# Mutating an antibody Fv against a DUF721 protein

The target is a DUF721 domain-containing protein from a Flavobacteriales bacterium, and the sequence used here may be just one domain of it. The site is mostly helical and mixes hydrophobic side chains with charged ones.

Target sequence: MGDALKELMETYQLGVKMNEVRLYEAWDKVLGPTIANHTVSKQLIDGRLIIRLDSAALRNELAFAKSKLIKSLNDELGIVLVKEIMFA

Starting Fv: VH: QVQLQQSGPRLVRPSQTLSLTCAISGDSVSSSSSLWSWIRQSPSRGLEWLGRTYYSSRWNNEYAVSVKSRITVNPDTSRNQFTLQLNSVTPEDTALYYCARSSRTDLGGPFAYWGQGTLVTVSS VL: QSALTQPASVSGSPGQSITISCTGTSSDASNLFLLTWYQQHPDKAPKVLLYYVDERYSGVSSRFSGSKSGNTASLTISGLQAEDQADYHCSSFAVEEGYVFGGGTKLTVL

Predicted structure:
Amino acid sequence: MGDALKELMETYQLGVKMNEVRLYEAWDKVLGPTIANHTVSKQLIDGRLIIRLDSAALRNELAFAKSKLIKSLNDELGIVLVKEIMFA
Amino acid sequence: QVQLQQSGPRLVRPSQTLSLTCAISGDSVSSSSSLWSWIRQSPSRGLEWLGRTYYSSRWNNEYAVSVKSRITVNPDTSRNQFTLQLNSVTPEDTALYYCARSSRTDLGGPFAYWGQGTLVTVSS
Amino acid sequence: QSALTQPASVSGSPGQSITISCTGTSSDASNLFLLTWYQQHPDKAPKVLLYYVDERYSGVSSRFSGSKSGNTASLTISGLQAEDQADYHCSSFAVEEGYVFGGGTKLTVL
């Protein structure tokens, strides 16, 4: 019982990690190299994608595009992984 | 519903300051969802974004690199308008100048509302 | 010289489909996700057609569609009509330059 439960949880955690990697790659693909080069960090926490950009002007432009970003990222992934975006 | 009405002189001498005003109706210049830009158009350079002003926790300004040293864009909340000042003009600043409003929270493209345009000639 | 490159002109006959390209020529100046298309008739201000590559602005005909691939965005006009004869501009946001526009494309309807 304990060993089977541990293996199930490890498989689940690996799946979560793989989806996060796919999401971070999707960010670069969807936004393109220009925005990717200005993205300092990406972190997914409970459906919230936290993005740090090195430009306040770019952050302002993307903040008005959150709904389109969410749709584009989830469409690229083929699953609904991102529920909201926060620009830190 | 949002309308932008431009005013200002059409002839400016070299080395002087070009000043234009954009009066806003149907929105507030201090709206946190709106950004207020100046854009110009000439045969040689096409459309050129010059700069913007907007309110987000405080007043912010962003200017195109090509004019950053000479430009000021200011809001005027009491008259519900914003202005362009471009210093030290040359004949290369001759263009059709537009004010424009961008960004709404409901997905309205970057520049959905434009003023009527003002052709400014910098006399040779 | 523009960070966004467009063909100078394109032409088509009524009923045909045409495509206008917009290619980023600078790595930091071409932000295709924020790519916007404007239509401009003579003596009028530009009018937004599409924003965020493929989102149609309110009231814009479904004959106008957008896409991107690699470093090139495309505006496609299907069922070409005489009133489509105009200048078309692409624009995007460059982090160090602010908003940038392509040189424009003159569409002639034959």

Numbering runs sequentially along each chain. Binder residues carry a VH or VL label, and the rest belong to the target. All structures and changes in binding described here come from computation, not experiment.

In the starting model, VL F33 lies against target V30, L31, K68 and L69, while VL L34, VL F93 and VL V95 cover the patch around target L58 and L62. Target E61 takes a salt bridge from VH R52 and a hydrogen bond from VL Y99, and target K68 pairs with VL D54 and VL E55. This Fv is the first baseline, the best design so far, from which each mutant is made and against which it is judged.

## VH S33Y and VL S30T

VH S33 only grazes target F64, as VL S30 does target T34. The double mutant ranks level with the baseline and is set aside. The tyrosine finds no lasting partner, the threonine stays marginal, and VH E62 comes off target A57.

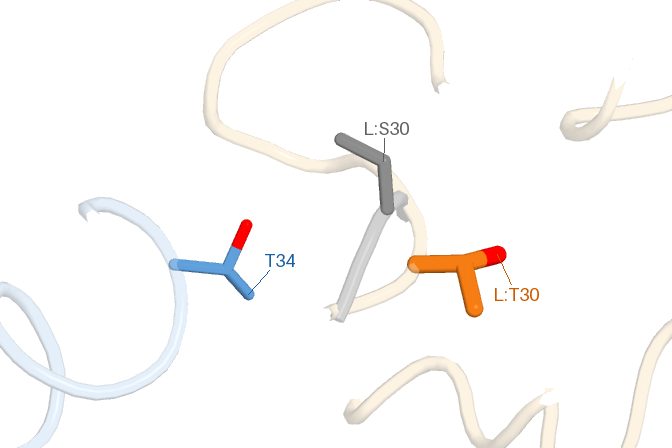
VL S30T near target T34, with the old side chain in gray, the new one in orange and the target in blue. The close-ups each come from a single predicted structure, whose polar contacts are dashed; only those that persist from model to model count as bonds in the text.

## VL L34K

VL L34, in CDR-L1, rests on target L62. Lysine here is predicted to destabilize the complex, so leucine stays. The mutant cannot be placed reliably enough to read its contacts, though the cost of burying a charge against a leucine is a plausible cause.

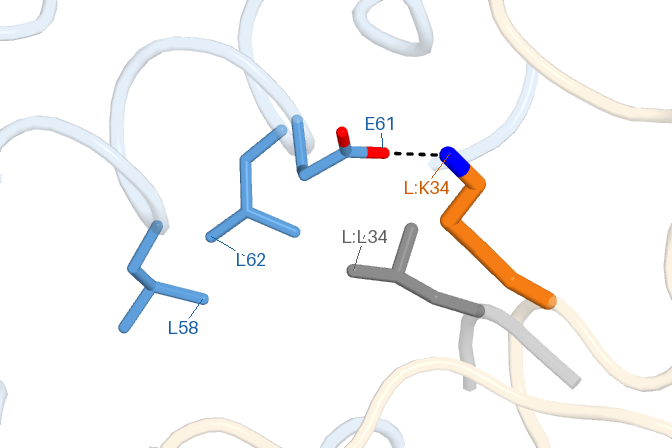
VL L34K with target L58, E61 and L62.

## VH L35S and VL A29Q

VH L35 sits against target F64, and VL A29 just reaches target T34. Together the mutations are computed to be neutral, and neither is kept. The serine lets go of F64, while the glutamine adds no real contact. That leucine's packing appears to be dispensable.

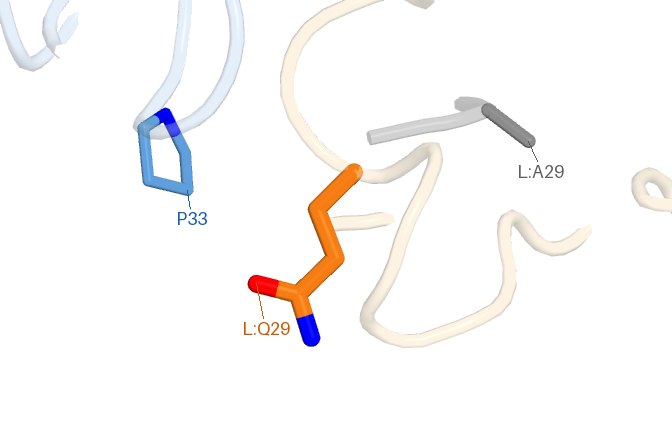
VL A29Q near target P33, with the old binder superposed on the new pose.

## VH S33G/T105I

VH S33 in CDR-H1 and VH T105 in CDR-H3 both skim target F64. The ranking hardly moves, and the baseline stands. Glycine makes no steady contact and isoleucine still only brushes the ring, so the added hydrophobic surface probably goes unused.

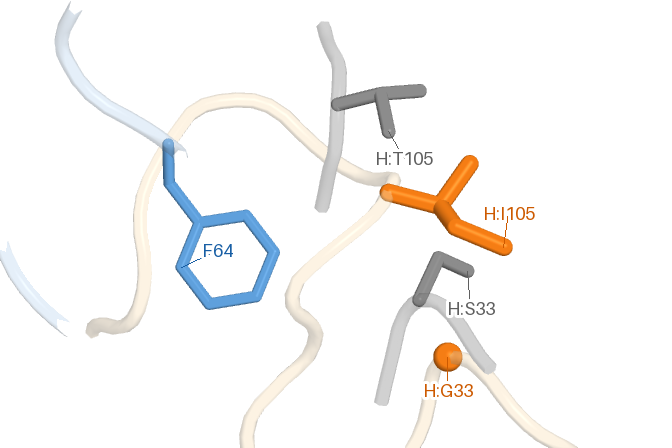
VH S33G/T105I beside target F64.

## VL A94L

VL A94 lies in CDR-L3 between two contact residues but has no persistent target contact itself. The leucine mutant is predicted to bind more tightly and becomes the baseline.

The leucine does not engage the target either. The changes appear in CDR-L1, where VL D28 now packs against target T34, and VL N31 leaves target I35 to meet G32 and hydrogen-bond to the V30 backbone. The effect may be indirect, through how the light-chain loops sit.

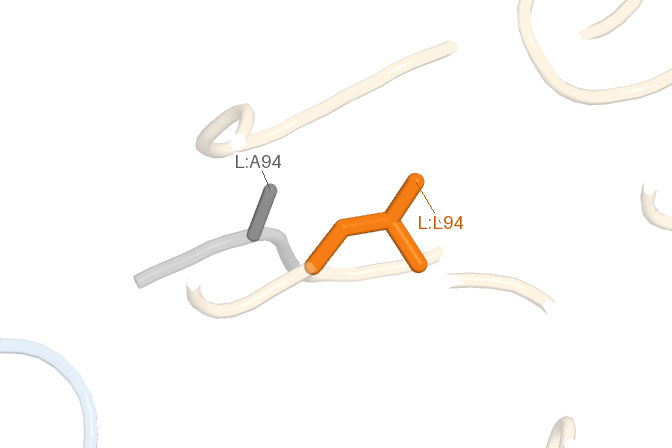
VL A94L, with no target residue near enough to draw.

## VL F33Y

The VL F33 ring nestles among target V30, L31, K68 and L69. Adding a hydroxyl is computed to be strongly unfavorable, and the mutant is dropped. Tyrosine keeps the other partners but loses K68. VL N31 also gives up target V30 and G32, and VL V95 leaves target I35. The hydroxyl probably fits poorly in this largely nonpolar pocket and displaces the loop.

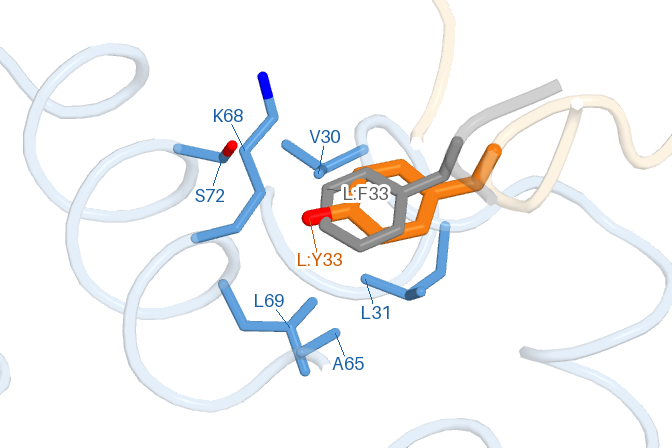
VL F33Y among target V30, L31, A65, K68, L69 and S72.

## VL F33M

Methionine now replaces the same ring, which spans target V30, L31, K68 and L69. This mutant ranks lower, so phenylalanine remains. Only the L69 contact survives, and the losses nearby include the hydrogen bond from the VL S27 backbone to target T34. Hydrophobicity alone seems insufficient, perhaps because a flexible chain cannot cover what a flat ring does.

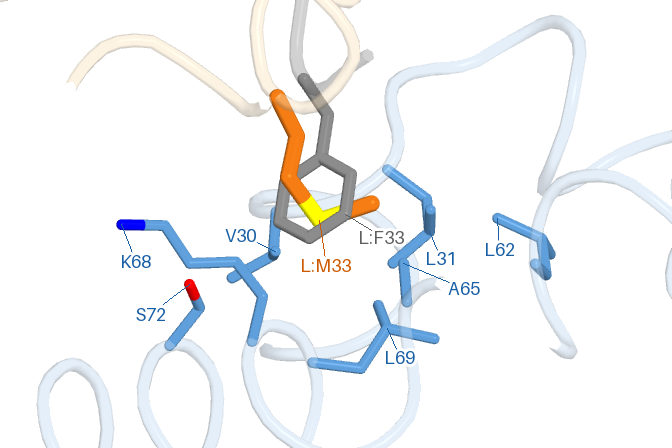
VL F33M among target V30, L31, L62, A65, K68, L69 and S72.

## VL S30P

In this baseline, VL S30 lightly touches target P33. Proline is predicted to destabilize the complex and is not adopted. It makes no stable contact, VL S27 and VL D28 both release target T34, and VL N31 returns to target I35. VH Y54 also loses a hydrogen bond to target N60. Proline's restricted backbone may force CDR-L1 into a less suitable shape.

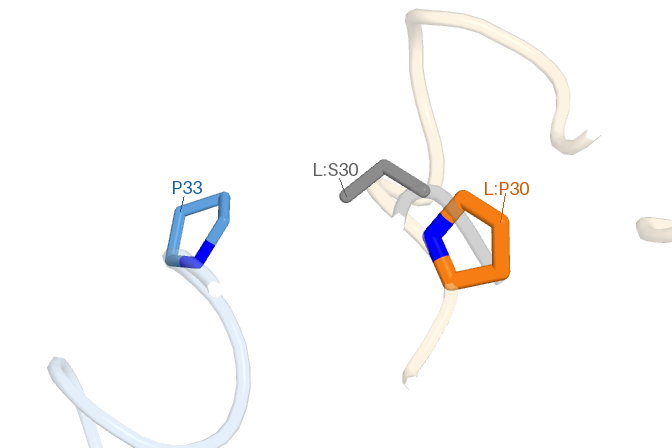
VL S30P beside target P33.

## VL D28T/Y52D

VL D28 leans on target T34. VL Y52, in CDR-L2, lies along target F64, A65 and K68 and hydrogen-bonds to the backbone of F64 and A65. The pair of mutations ranks far lower, leaving the baseline unchanged.

The mutant's pose is too uncertain to interpret. Aspartate lacks tyrosine's reach and surface, which could account for the drop, but the two mutations cannot be separated.

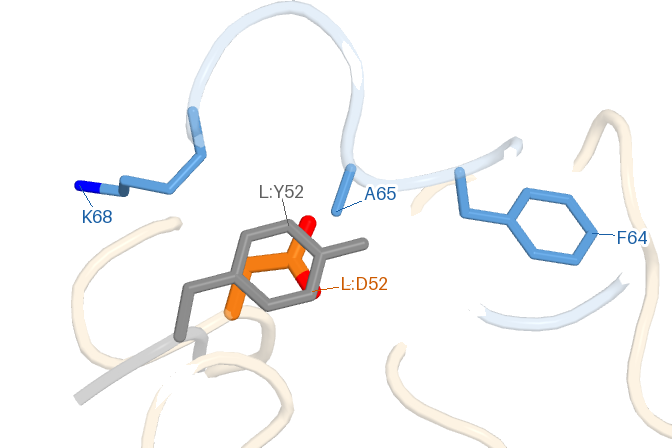
VL Y52D with target F64, A65 and K68.

## VH L107K

VH L107, in CDR-H3, has no settled contact with the target. Lysine is computed to be favorable and joins VL A94L in the baseline. It finds no steady partner either, and the only change elsewhere is that VL V95 loses target I35. The contacts do not explain this gain.

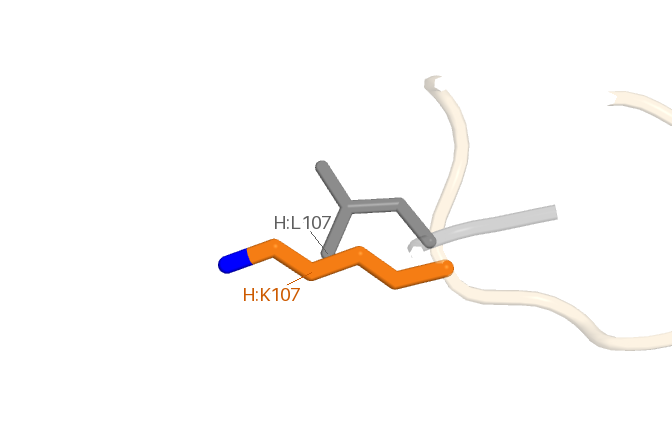
VH L107K, with no target residue close enough to show.

## VL S30G

VL S30 still has only a glancing contact with target P33. Glycine leaves predicted binding about the same, so serine is retained. The glancing contact disappears and the others hold. The serine side chain thus seems to matter little, which supports a backbone explanation for the proline result.

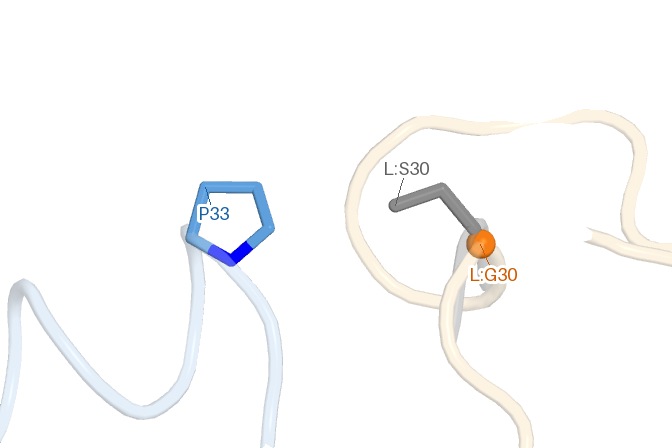
VL S30G beside target P33.

## VH R104L/G109N

Both positions are in CDR-H3. VH R104 hydrogen-bonds to target N60 and lies against F64, whereas VH G109 has no regular partner. The mutant is predicted to bind much more weakly and is discarded.

Both new side chains touch F64, but the arginine's hydrogen bond is gone, VL Y52 no longer packs against F64, and VL N31 leaves target G32. Losing the arginine or the glycine's backbone freedom could each be responsible.

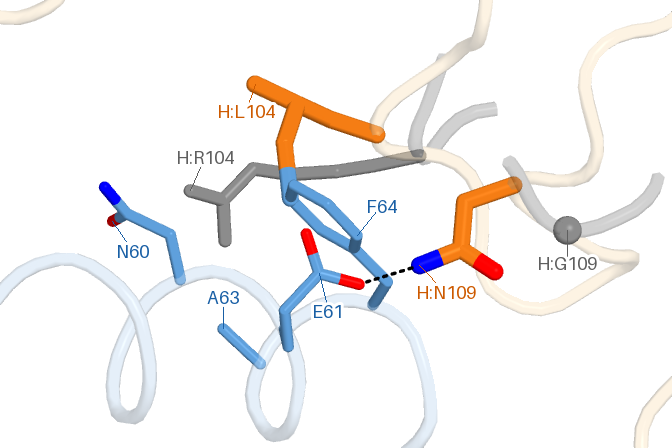
VH R104L/G109N with target N60, E61, A63 and F64.

## VH L35I

VH L35, in CDR-H1, contacts target F64. Swapping it for its isomer makes no appreciable difference to the ranking, and the baseline holds. Isoleucine meets the same ring. As the earlier serine suggests, this position looks tolerant.

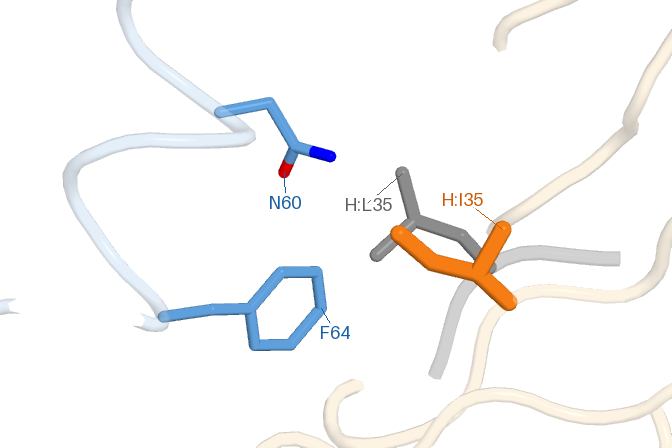
VH L35I near target N60 and F64.

## VH L35I and VL L34F

Two leucines change here: VH L35 on target F64, and VL L34 on target L62. The combination is predicted to stabilize the complex, and both mutations enter the baseline.

VL F34 reaches across target L58, E61 and L62, and its neighbor VL F33 picks up target A65. VH I35 now only grazes target N60, VH Y54 loses its hydrogen bond to that residue, and VL Y52 loses its packing on target F64. Since VH L35I alone is neutral, VL L34F probably supplies the gain by covering the nonpolar patch more fully. That reading also fits the poor showing of lysine there.

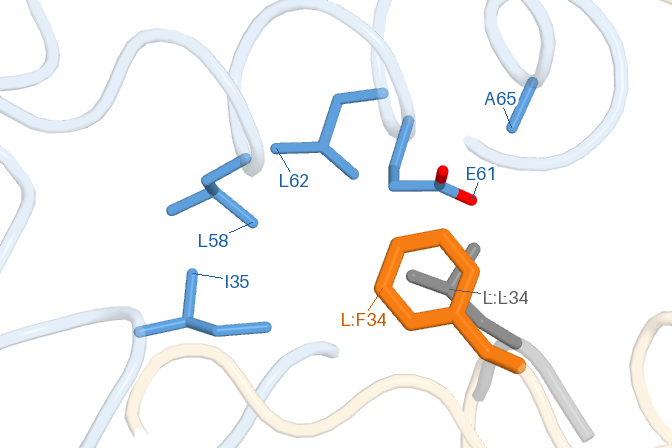
VL L34F among target I35, L58, E61, L62 and A65.

## VL F33L

VL F33 now contacts target V30, L31, A65, K68 and L69. With leucine, the Fv is predicted to bind more weakly, so the ring stays. The smaller side chain merely brushes target L31, I35, L62 and L69. VL N31 loses its packing on target L31 and G32, and new VL D28 contacts with target P33 and T34 apparently do not compensate. Like methionine, leucine seems to underfill the pocket.

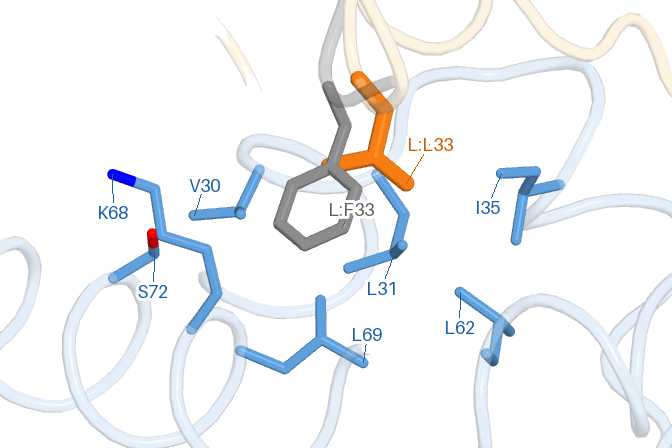
VL F33L among target V30, L31, I35, L62, K68, L69 and S72.

## VH R104I and VL Y52S

VH R104 rests on target F64, while VL Y52 hydrogen-bonds to that residue's backbone and packs against target A65 and K68. The double mutation is computed to be unfavorable and is not carried forward.

Isoleucine keeps the F64 contact, but serine retains only K68, and VL F33 loses A65. Hydrogen bonds do form from VH Y54 to target N60 and from VL D28 to the target T34 backbone. The lost contacts point toward the tyrosine, although neither mutation is tested alone.

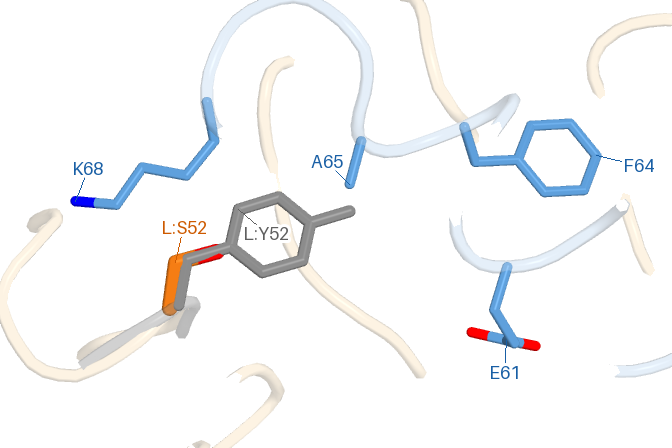
VL Y52S with target E61, F64, A65 and K68.

## VH L35I/L107K with VL L34F/A94L

The best design carries these four mutations. It ranks far higher than the starting Fv, and its interface is predicted with confidence.

Final Fv: VH: QVQLQQSGPRLVRPSQTLSLTCAISGDSVSSSSSIWSWIRQSPSRGLEWLGRTYYSSRWNNEYAVSVKSRITVNPDTSRNQFTLQLNSVTPEDTALYYCARSSRTDKGGPFAYWGQGTLVTVSS VL: QSALTQPASVSGSPGQSITISCTGTSSDASNLFFLTWYQQHPDKAPKVLLYYVDERYSGVSSRFSGSKSGNTASLTISGLQAEDQADYHCSSFLVEEGYVFGGGTKLTVL

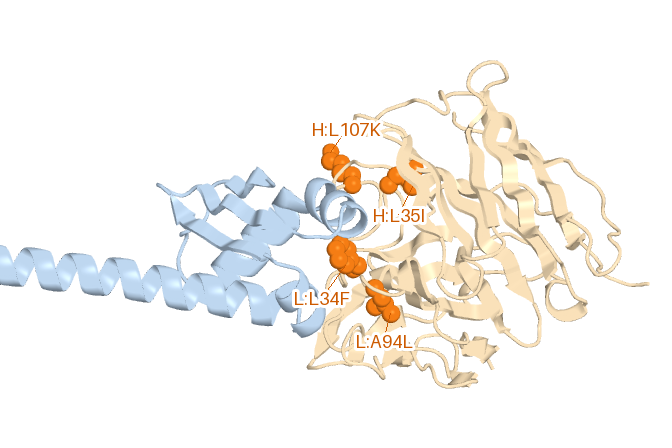
The final complex, with the target in pale blue, the binder in pale orange and the side chains that differ from the start as orange spheres.

## What this target wants from a binder

The predictions favor an aromatic center in CDR-L1. At VL 33, phenylalanine suits the pocket around target V30, L31 and L69 better than methionine or leucine, and far better than tyrosine. At VL 34, phenylalanine appears to cover target L58 and L62 best of the residues tried, with VL F93 and VL V95 extending the packing.

Around this center, target E61 pairs with VH R52 and VL Y99, and target K68 with the acidic VL D54 and VL E55, though no mutant tests these contacts directly. The predictions also favor keeping VL Y52 and VH R104 against the helix bearing target F64, with the caveat that both are changed only in double mutants.

Leucine at VL 94 and lysine at VH 107 are favored without steady target contact, so positions just off the interface deserve attention. The substitutions tried at VH 33, VH 35, VH 105 and VL 29 seem to matter little. The changes to avoid, on these predictions, are a hydroxyl or a non-aromatic side chain at VL 33, lysine at VL 34 and proline at VL 30.